# Antibody substitutions against an Rrf2 family regulator

The target is an Rrf2 family transcriptional regulator from Anaerolineae.

Target sequence: MNEAVHNYIRTKKIDSFQKLRLLLFLHRHPHMRVSSQELAHRLHLGDTLLIETILADLRQSGLVTQMGNNYQLPDEPELKLYLQQLASAFEHPVTRQELLKQVKPTRVPAPL

Starting antibody Fv, with heavy and light chains each numbered sequentially: VH: EVQLVESGGGLVQPGGSLRLSCAASGLNLSDEATRWVRQAPGKGLEWVSLIALFDVTFYADSVKGRFIISRHNSKNILYLQMNSLRAEDTAVYFCARRDVQNNKKVWGQGTAVTVSA VL: DIQLTQSPSFLSASVGDRVTITCRASQGIEMDLAWYQQKPGRAPKLLIYAADTLQSGVPSRFSGSGSGTVFTLTISSLQPEDFATYYCQQTYTIPVTFGQGTKLEIK

Predicted starting complex, target first:
Amino acid sequence: MNEAVHNYIRTKKIDSFQKLRLLLFLHRHPHMRVSSQELAHRLHLGDTLLIETILADLRQSGLVTQMGNNYQLPDEPELKLYLQQLASAFEHPVTRQELLKQVKPTRVPAPL
Amino acid sequence: EVQLVESGGGLVQPGGSLRLSCAASGLNLSDEATRWVRQAPGKGLEWVSLIALFDVTFYADSVKGRFIISRHNSKNILYLQMNSLRAEDTAVYFCARRDVQNNKKVWGQGTAVTVSA
Amino acid sequence: DIQLTQSPSFLSASVGDRVTITCRASQGIEMDLAWYQQKPGRAPKLLIYAADTLQSGVPSRFSGSGSGTVFTLTISSLQPEDFATYYCQQTYTIPVTFGQGTKLEIK
């Protein structure tokens, strides 16, 4: 996994498996325009609040755009390049493990 | 308010060099890709260069090897170093990028470069 | 590189007319096409992105359509402020490219 992709994950705060999973889903359907409810359904997540929290974070990082109640990938060619590299890393066993280590939080949640 | 302001344009002889600046306010240049687009007099728009996160750079074939895009993060300034200038580089040069928070594209007003003997 | 060809290159129309401008890509670009408006001496203004999505603050008389290789920009009822040059832009791949432009003038 190249250093540019590693730094992209860190700077864009792709810091959970569910964020990565949602981004890779949208990358496979690059012109899909979907609500948070449809995303919860398609990702087999029963918690629309979790999806809305993830989408708010991704929107703030510039990785999704919102139009009314729908979300889609931004129309930016450099984003497609980084998402292609993320998808490629996820398809190969060695780089997949490196990617999954990086997107998991290293910080232990505070007690209480 | 979000603004991009270009400067550094002027008259230069063929083979000369010039450095353009794009000063940003109201946004941080280090958090998104920023690009240069030029427009020759009476002509259409031409994409020139893009600098993505972590100084990953891209160039149009017409300028590759002659132009260098760069960014000074603490000053919040984008640069375009133009070397070996040619008459066909004569244009107004714009910088542009996303305003992520408002889902808009922000453009400067441009700086003029004239390459003439 | 992906070449974009606009037609017509020049268009004369009256206020109230319906105007259509076409952009053809040299290869498939899915829906990764934007439309810009530019008036003399000014920076371009984004109208449409992702082929058919209206940018915030752009009047609803502007619309875009198409996918693959053929795209259209439509102005449903031309207003005096719409006389400008229009450019399509592909964002499918780097290098990013623009169409040659369509100049829309008052008849």

All structures and outcomes here are computed, not measured in experiments.

## 1. Heavy E32D and light D32S

Do heavy E32D and light D32S together hurt binding?

Prediction: No, they help, and this candidate becomes the current lead.

In CDR-L1, light D32 forms a salt bridge with target K80 but sits near the like charge of target D75. Serine gives up the bridge and hydrogen-bonds to D75, plausibly relieving repulsion. In CDR-H1, the shorter heavy D32 loses glutamate's salt bridge to target K12 and stays near target E78. This pair alone cannot show which substitution helps.

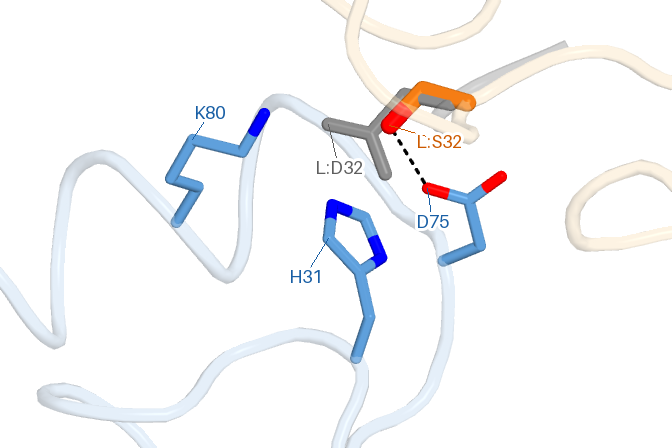
Light D32S beside target H31, D75 and K80, with the old side chain gray, the new one orange and target residues blue. Here and below, any dashes link polar atoms that lie close in one sampled model; some don't hold up in repeat predictions, and the text doesn't count them.

## 2. Heavy D32G

How does heavy D32G alter recognition of the target?

Prediction: Recognition worsens sharply, and the lead stands.

No reliable bound arrangement emerges. The contacts do not explain this, since heavy D32 offers only a like charge near target E78. Glycine may make CDR-H1 too flexible.

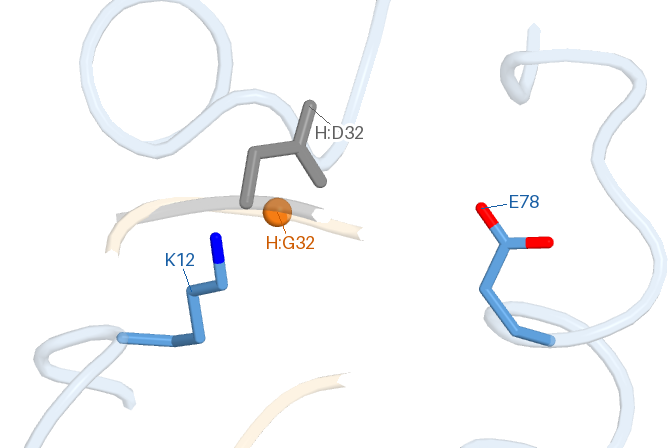
Heavy D32G with target K12 and E78.

## 3. Heavy D32N and heavy R98I

Do heavy D32N and heavy R98I make the antibody bind better?

Prediction: No, it binds far worse, and neither is kept.

In the lead, heavy R98 of CDR-H3 hydrogen-bonds to the target G62 backbone and rests against target G62, P74 and E76. Isoleucine's side chain cannot make that bond, while asparagine removes the heavy D32 charge near target E78. The complex cannot be modelled with confidence, and the two effects cannot be separated.

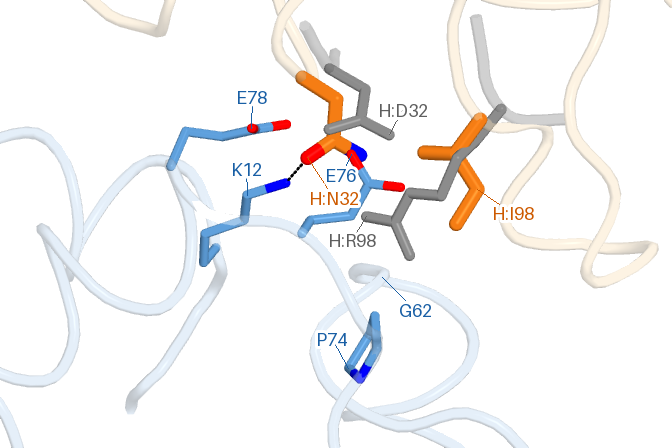
Heavy R98I and heavy D32N with target K12, G62, P74, E76 and E78.

## 4. Light S32T

What does light S32T do to the strength of the complex?

Prediction: It weakens the complex greatly, so serine stays.

Threonine touches target D75 without making serine's hydrogen bond. Light T91 also loses its bond to D75, light I94 leaves target E78, and heavy F54 leaves target T11. The extra methyl group may disturb the geometry both hydroxyls need to reach D75.

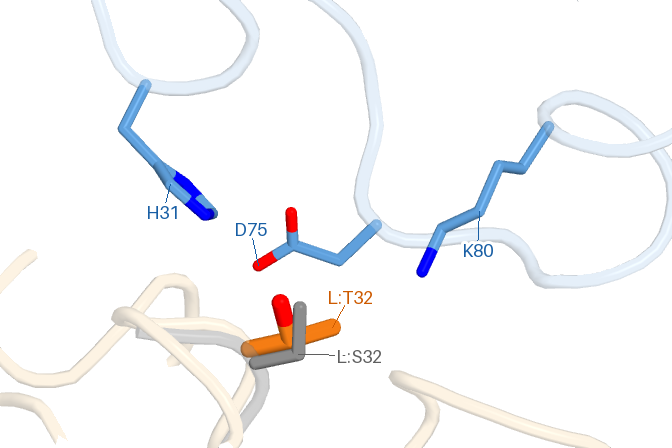
Light S32T with target H31, D75 and K80.

## 5. Heavy A52Y and heavy V100D

How does a candidate with heavy A52Y and heavy V100D compare with the current lead?

Prediction: It probably underperforms the lead and is set aside.

In CDR-H2, tyrosine keeps alanine's contact with target E78, reaches target Y8 and Y82, and hydrogen-bonds to Y8. In CDR-H3, aspartate lies against target G62 as valine does.

Further contacts appear, including a hydrogen bond from light S32 to target K80. However, backbone hydrogen bonds vanish between heavy L53 and target Y82 and between light Y92 and target K80, and heavy R98 fits less closely against G62. Either the bulk or the added charge could be responsible.

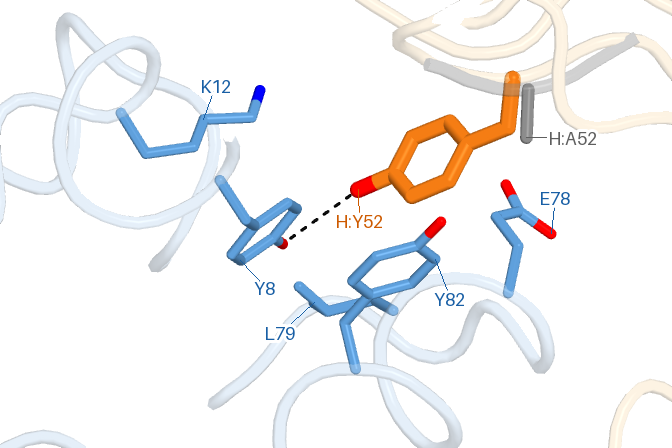
Heavy A52Y with target Y8, K12, E78, L79 and Y82.

## 6. Heavy R98S

True or false: heavy R98S costs the antibody some binding?

Prediction: True, much binding is lost, and arginine stays.

Serine hydrogen-bonds to target E76 but loses arginine's contacts with target G62 and P74. Heavy L50 and A52 also leave target E78. New contacts from heavy V100 to P74 and heavy N103 to target T65 do not compensate. Arginine's reach and positive charge probably suit this acidic target loop.

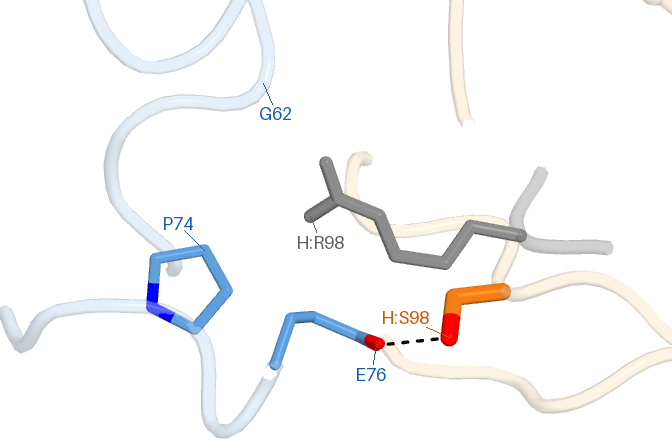
Heavy R98S with target G62, P74 and E76.

## 7. Heavy R98W and light S32N

Do heavy R98W and light S32N hurt binding?

Prediction: Yes, severely, and both are discarded.

Tryptophan puts a rigid, neutral ring where arginine meets target G62 and E76, and asparagine enlarges the side chain facing target D75. Either might fit poorly, but there is no dependable structure in which to check.

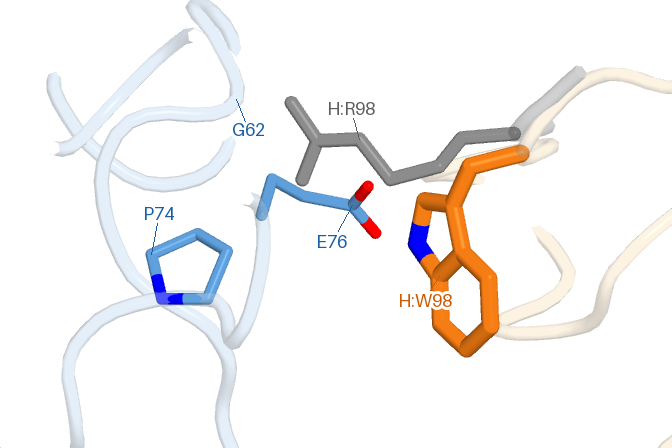
Heavy R98W laid onto the earlier design's pose, with target G62, P74 and E76.

## 8. Heavy F54L

How does heavy F54L affect recognition of the target?

Prediction: Recognition is essentially unchanged, and the lead keeps phenylalanine.

Heavy F54 in CDR-H2 lies against N7, Y8 and T11 of a target helix. Leucine retains only N7, but neighbouring heavy L53 picks up T11, which may offset the loss.

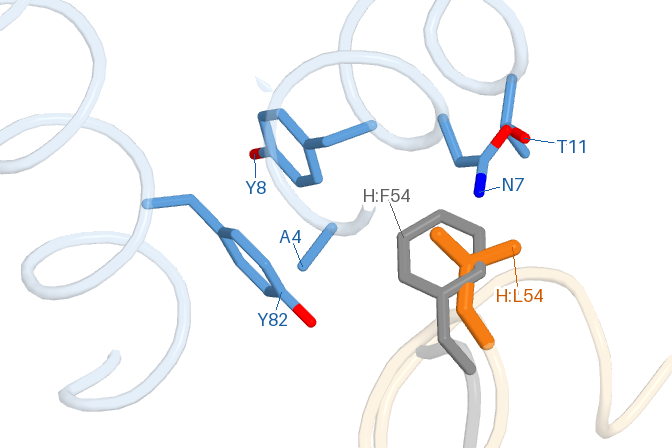
Heavy F54L with target A4, N7, Y8, T11 and Y82.

## 9. Heavy R98L

Does heavy R98L improve binding?

Prediction: No, binding falls steeply, and the lead is unchanged.

The antibody can no longer be placed confidently on the target. Leucine has neither a charge to complement target E76 nor a side-chain donor for the target G62 backbone. Hydrophobic bulk appears to be no replacement for arginine.

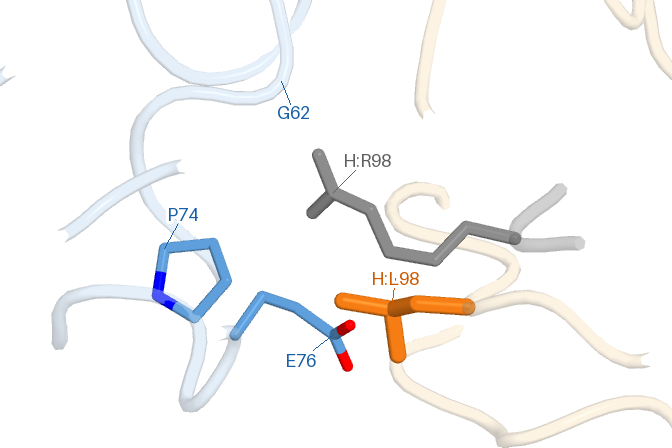
Heavy R98L with target G62, P74 and E76.

## 10. Heavy L50F and heavy R98K

What do heavy L50F and heavy R98K do to the strength of the complex?

Prediction: They weaken it greatly, and neither carries forward.

Phenylalanine adds bulk where heavy L50 of CDR-H2 meets target E78. Lysine keeps the charge near target E76 but lacks arginine's flat, hydrogen-bonding guanidinium group. The resulting structure is too uncertain to interpret. Charge alone may be insufficient, though phenylalanine could equally cause the loss.

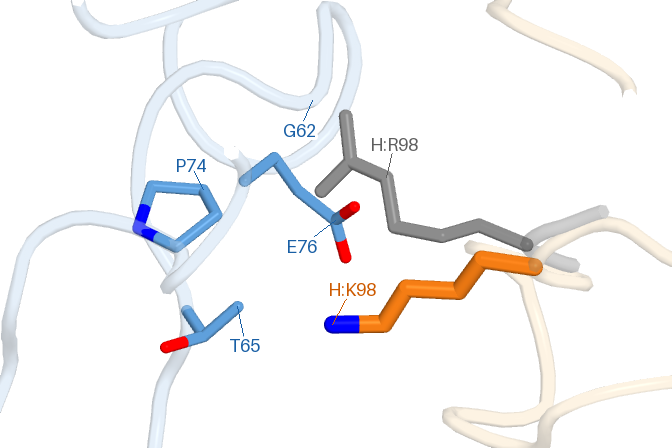
Heavy R98K laid onto the earlier design's pose, with target G62, T65, P74 and E76.

## 11. Light V96T

How does light V96T fare against the current lead?

Prediction: It probably outperforms the lead, and it takes over that role.

In CDR-L3, valine only grazes target P77, whereas threonine sits against it. Heavy L53 gains contact with target Y82, while heavy L50 and A52 lose theirs with target E78. The two side chains are similar in size, so the benefit may come from polarity or a subtle shift in fit.

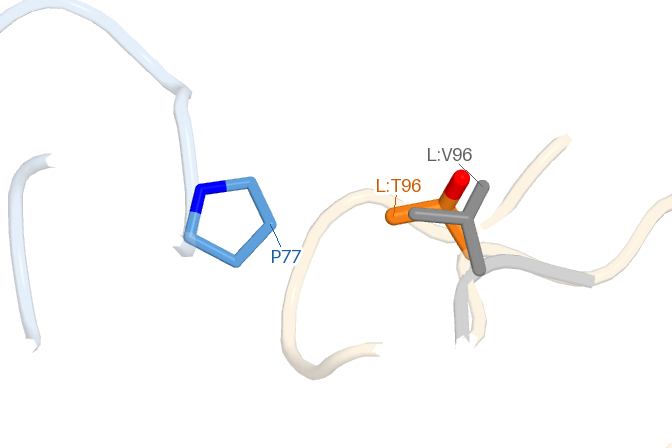
Light V96T with target P77.

## 12. Heavy V56L

True or false: heavy V56L sacrifices some binding?

Prediction: False, binding stays about the same, and the lead keeps valine.

Both side chains at this CDR-H2 position merely brush target Y82, suggesting a peripheral role. Light A50 regains a backbone hydrogen bond to target D75 without evident benefit.

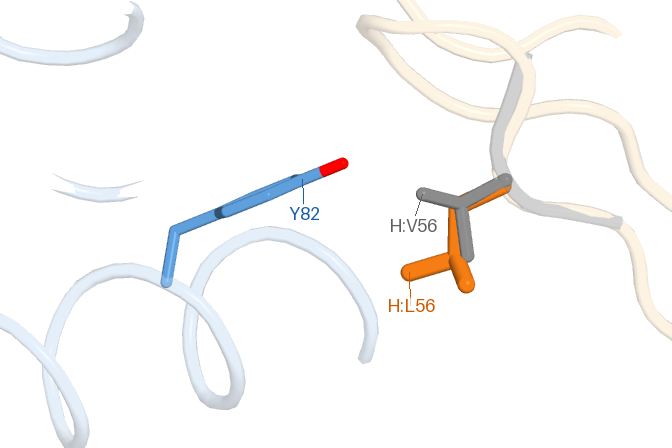
Heavy V56L with target Y82.

## 13. Light S32D

Does light S32D hurt binding?

Prediction: Yes, it does, so serine remains.

Restoring aspartate recovers the salt bridge to target K80 and the light A50 backbone bond to target D75. It also replaces serine's hydrogen bond to D75 with a like charge, which apparently outweighs those gains. This isolated reversal supports light D32S as a contributor in the first candidate.

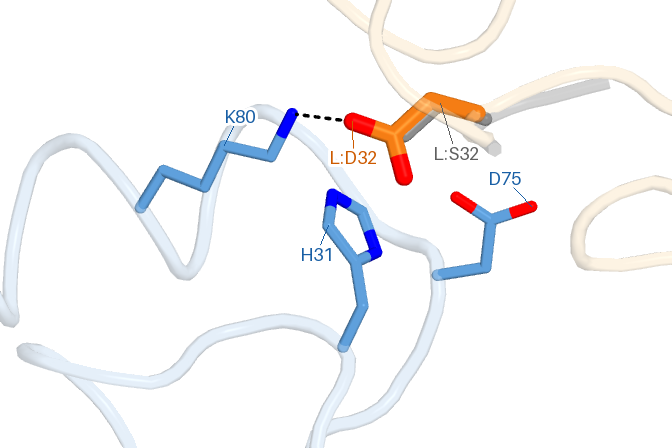
Light S32D with target H31, D75 and K80.

## 14. Heavy D31E

How does heavy D31E change recognition of the target?

Prediction: Recognition is about the same, and the substitution is not adopted.

Both residues at this CDR-H1 position make a backbone hydrogen bond to target K12, which probably explains why side-chain length matters little.

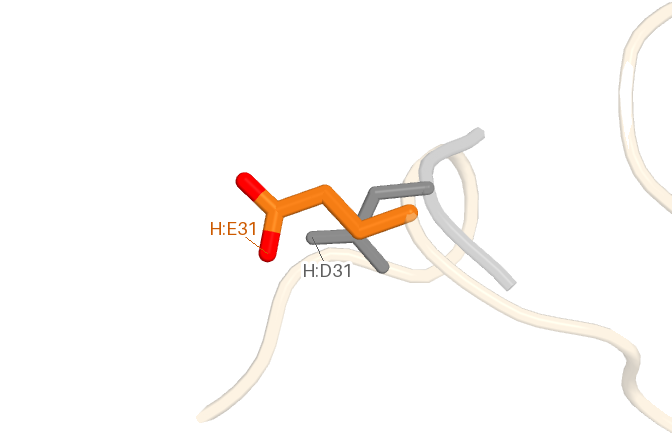
Heavy D31E, with no target residue near enough to be drawn.

## 15. Light T53Y

Does light T53Y make the antibody bind better?

Prediction: Yes, binding goes up, and this candidate becomes the lead.

In CDR-L2, threonine hydrogen-bonds to target R33 and touches target M67. Tyrosine keeps the M67 contact and trades the R33 bond for one to the target G68 backbone. Heavy N103 gains a bond to the target Q66 backbone, light Y49 meets target T65, and heavy A52 returns to target E78. The longer side chain may help seat the antibody along the target's T65–M67 strand.

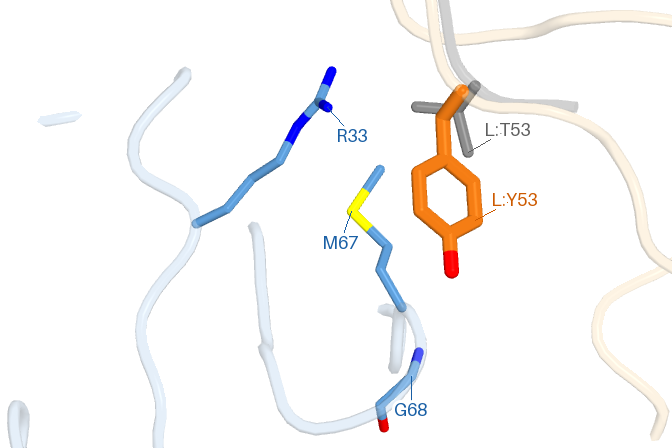
Light T53Y with target R33, M67 and G68.

## The resulting design

The best design is candidate 15, carrying heavy E32D with light D32S, T53Y and V96T. It is predicted to bind far better than the starting antibody, and its interface is modelled with confidence.

Final sequence: VH: EVQLVESGGGLVQPGGSLRLSCAASGLNLSDDATRWVRQAPGKGLEWVSLIALFDVTFYADSVKGRFIISRHNSKNILYLQMNSLRAEDTAVYFCARRDVQNNKKVWGQGTAVTVSA VL: DIQLTQSPSFLSASVGDRVTITCRASQGIEMSLAWYQQKPGRAPKLLIYAADYLQSGVPSRFSGSGSGTVFTLTISSLQPEDFATYYCQQTYTIPTTFGQGTKLEIK

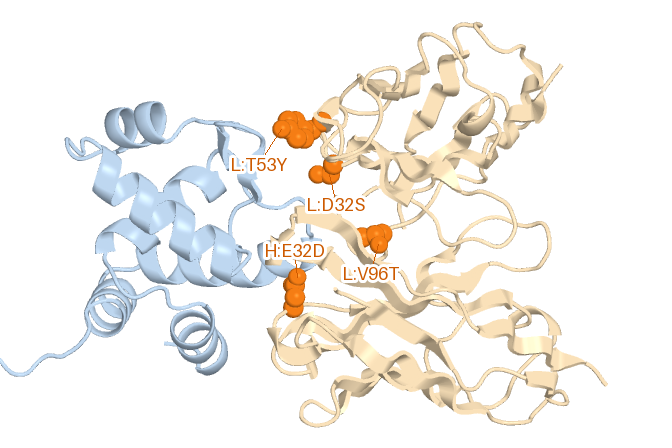
The whole final complex, with the target pale blue, the antibody pale orange and side chains that differ from the start as orange spheres.

## What this target wants

The predictions favor positive charge facing the target's acidic E76 and E78. Heavy R35 forms salt bridges with both and heavy K105 with E76, though neither is varied here. The clearest preference is for arginine at heavy 98, spanning target E76 and the G62 backbone.

On the light chain, the predictions favor a small, neutral hydrogen-bond donor at 32, with serine facing target D75. They also favor threonine at light 96 against target P77, and tyrosine at light 53 reaching target M67 and G68.

Hydrophobic heavy L53 and F54 cover the helical surface around target Y8 and Y82, and leucine serves about as well at heavy 54. Heavy 31 and 56 also tolerate conservative substitutions.

The predictions argue against replacing heavy R98, putting glycine at heavy 32, or using threonine or aspartate at light 32. Heavy A52Y with V100D is unfavorable as a pair, despite its new contacts.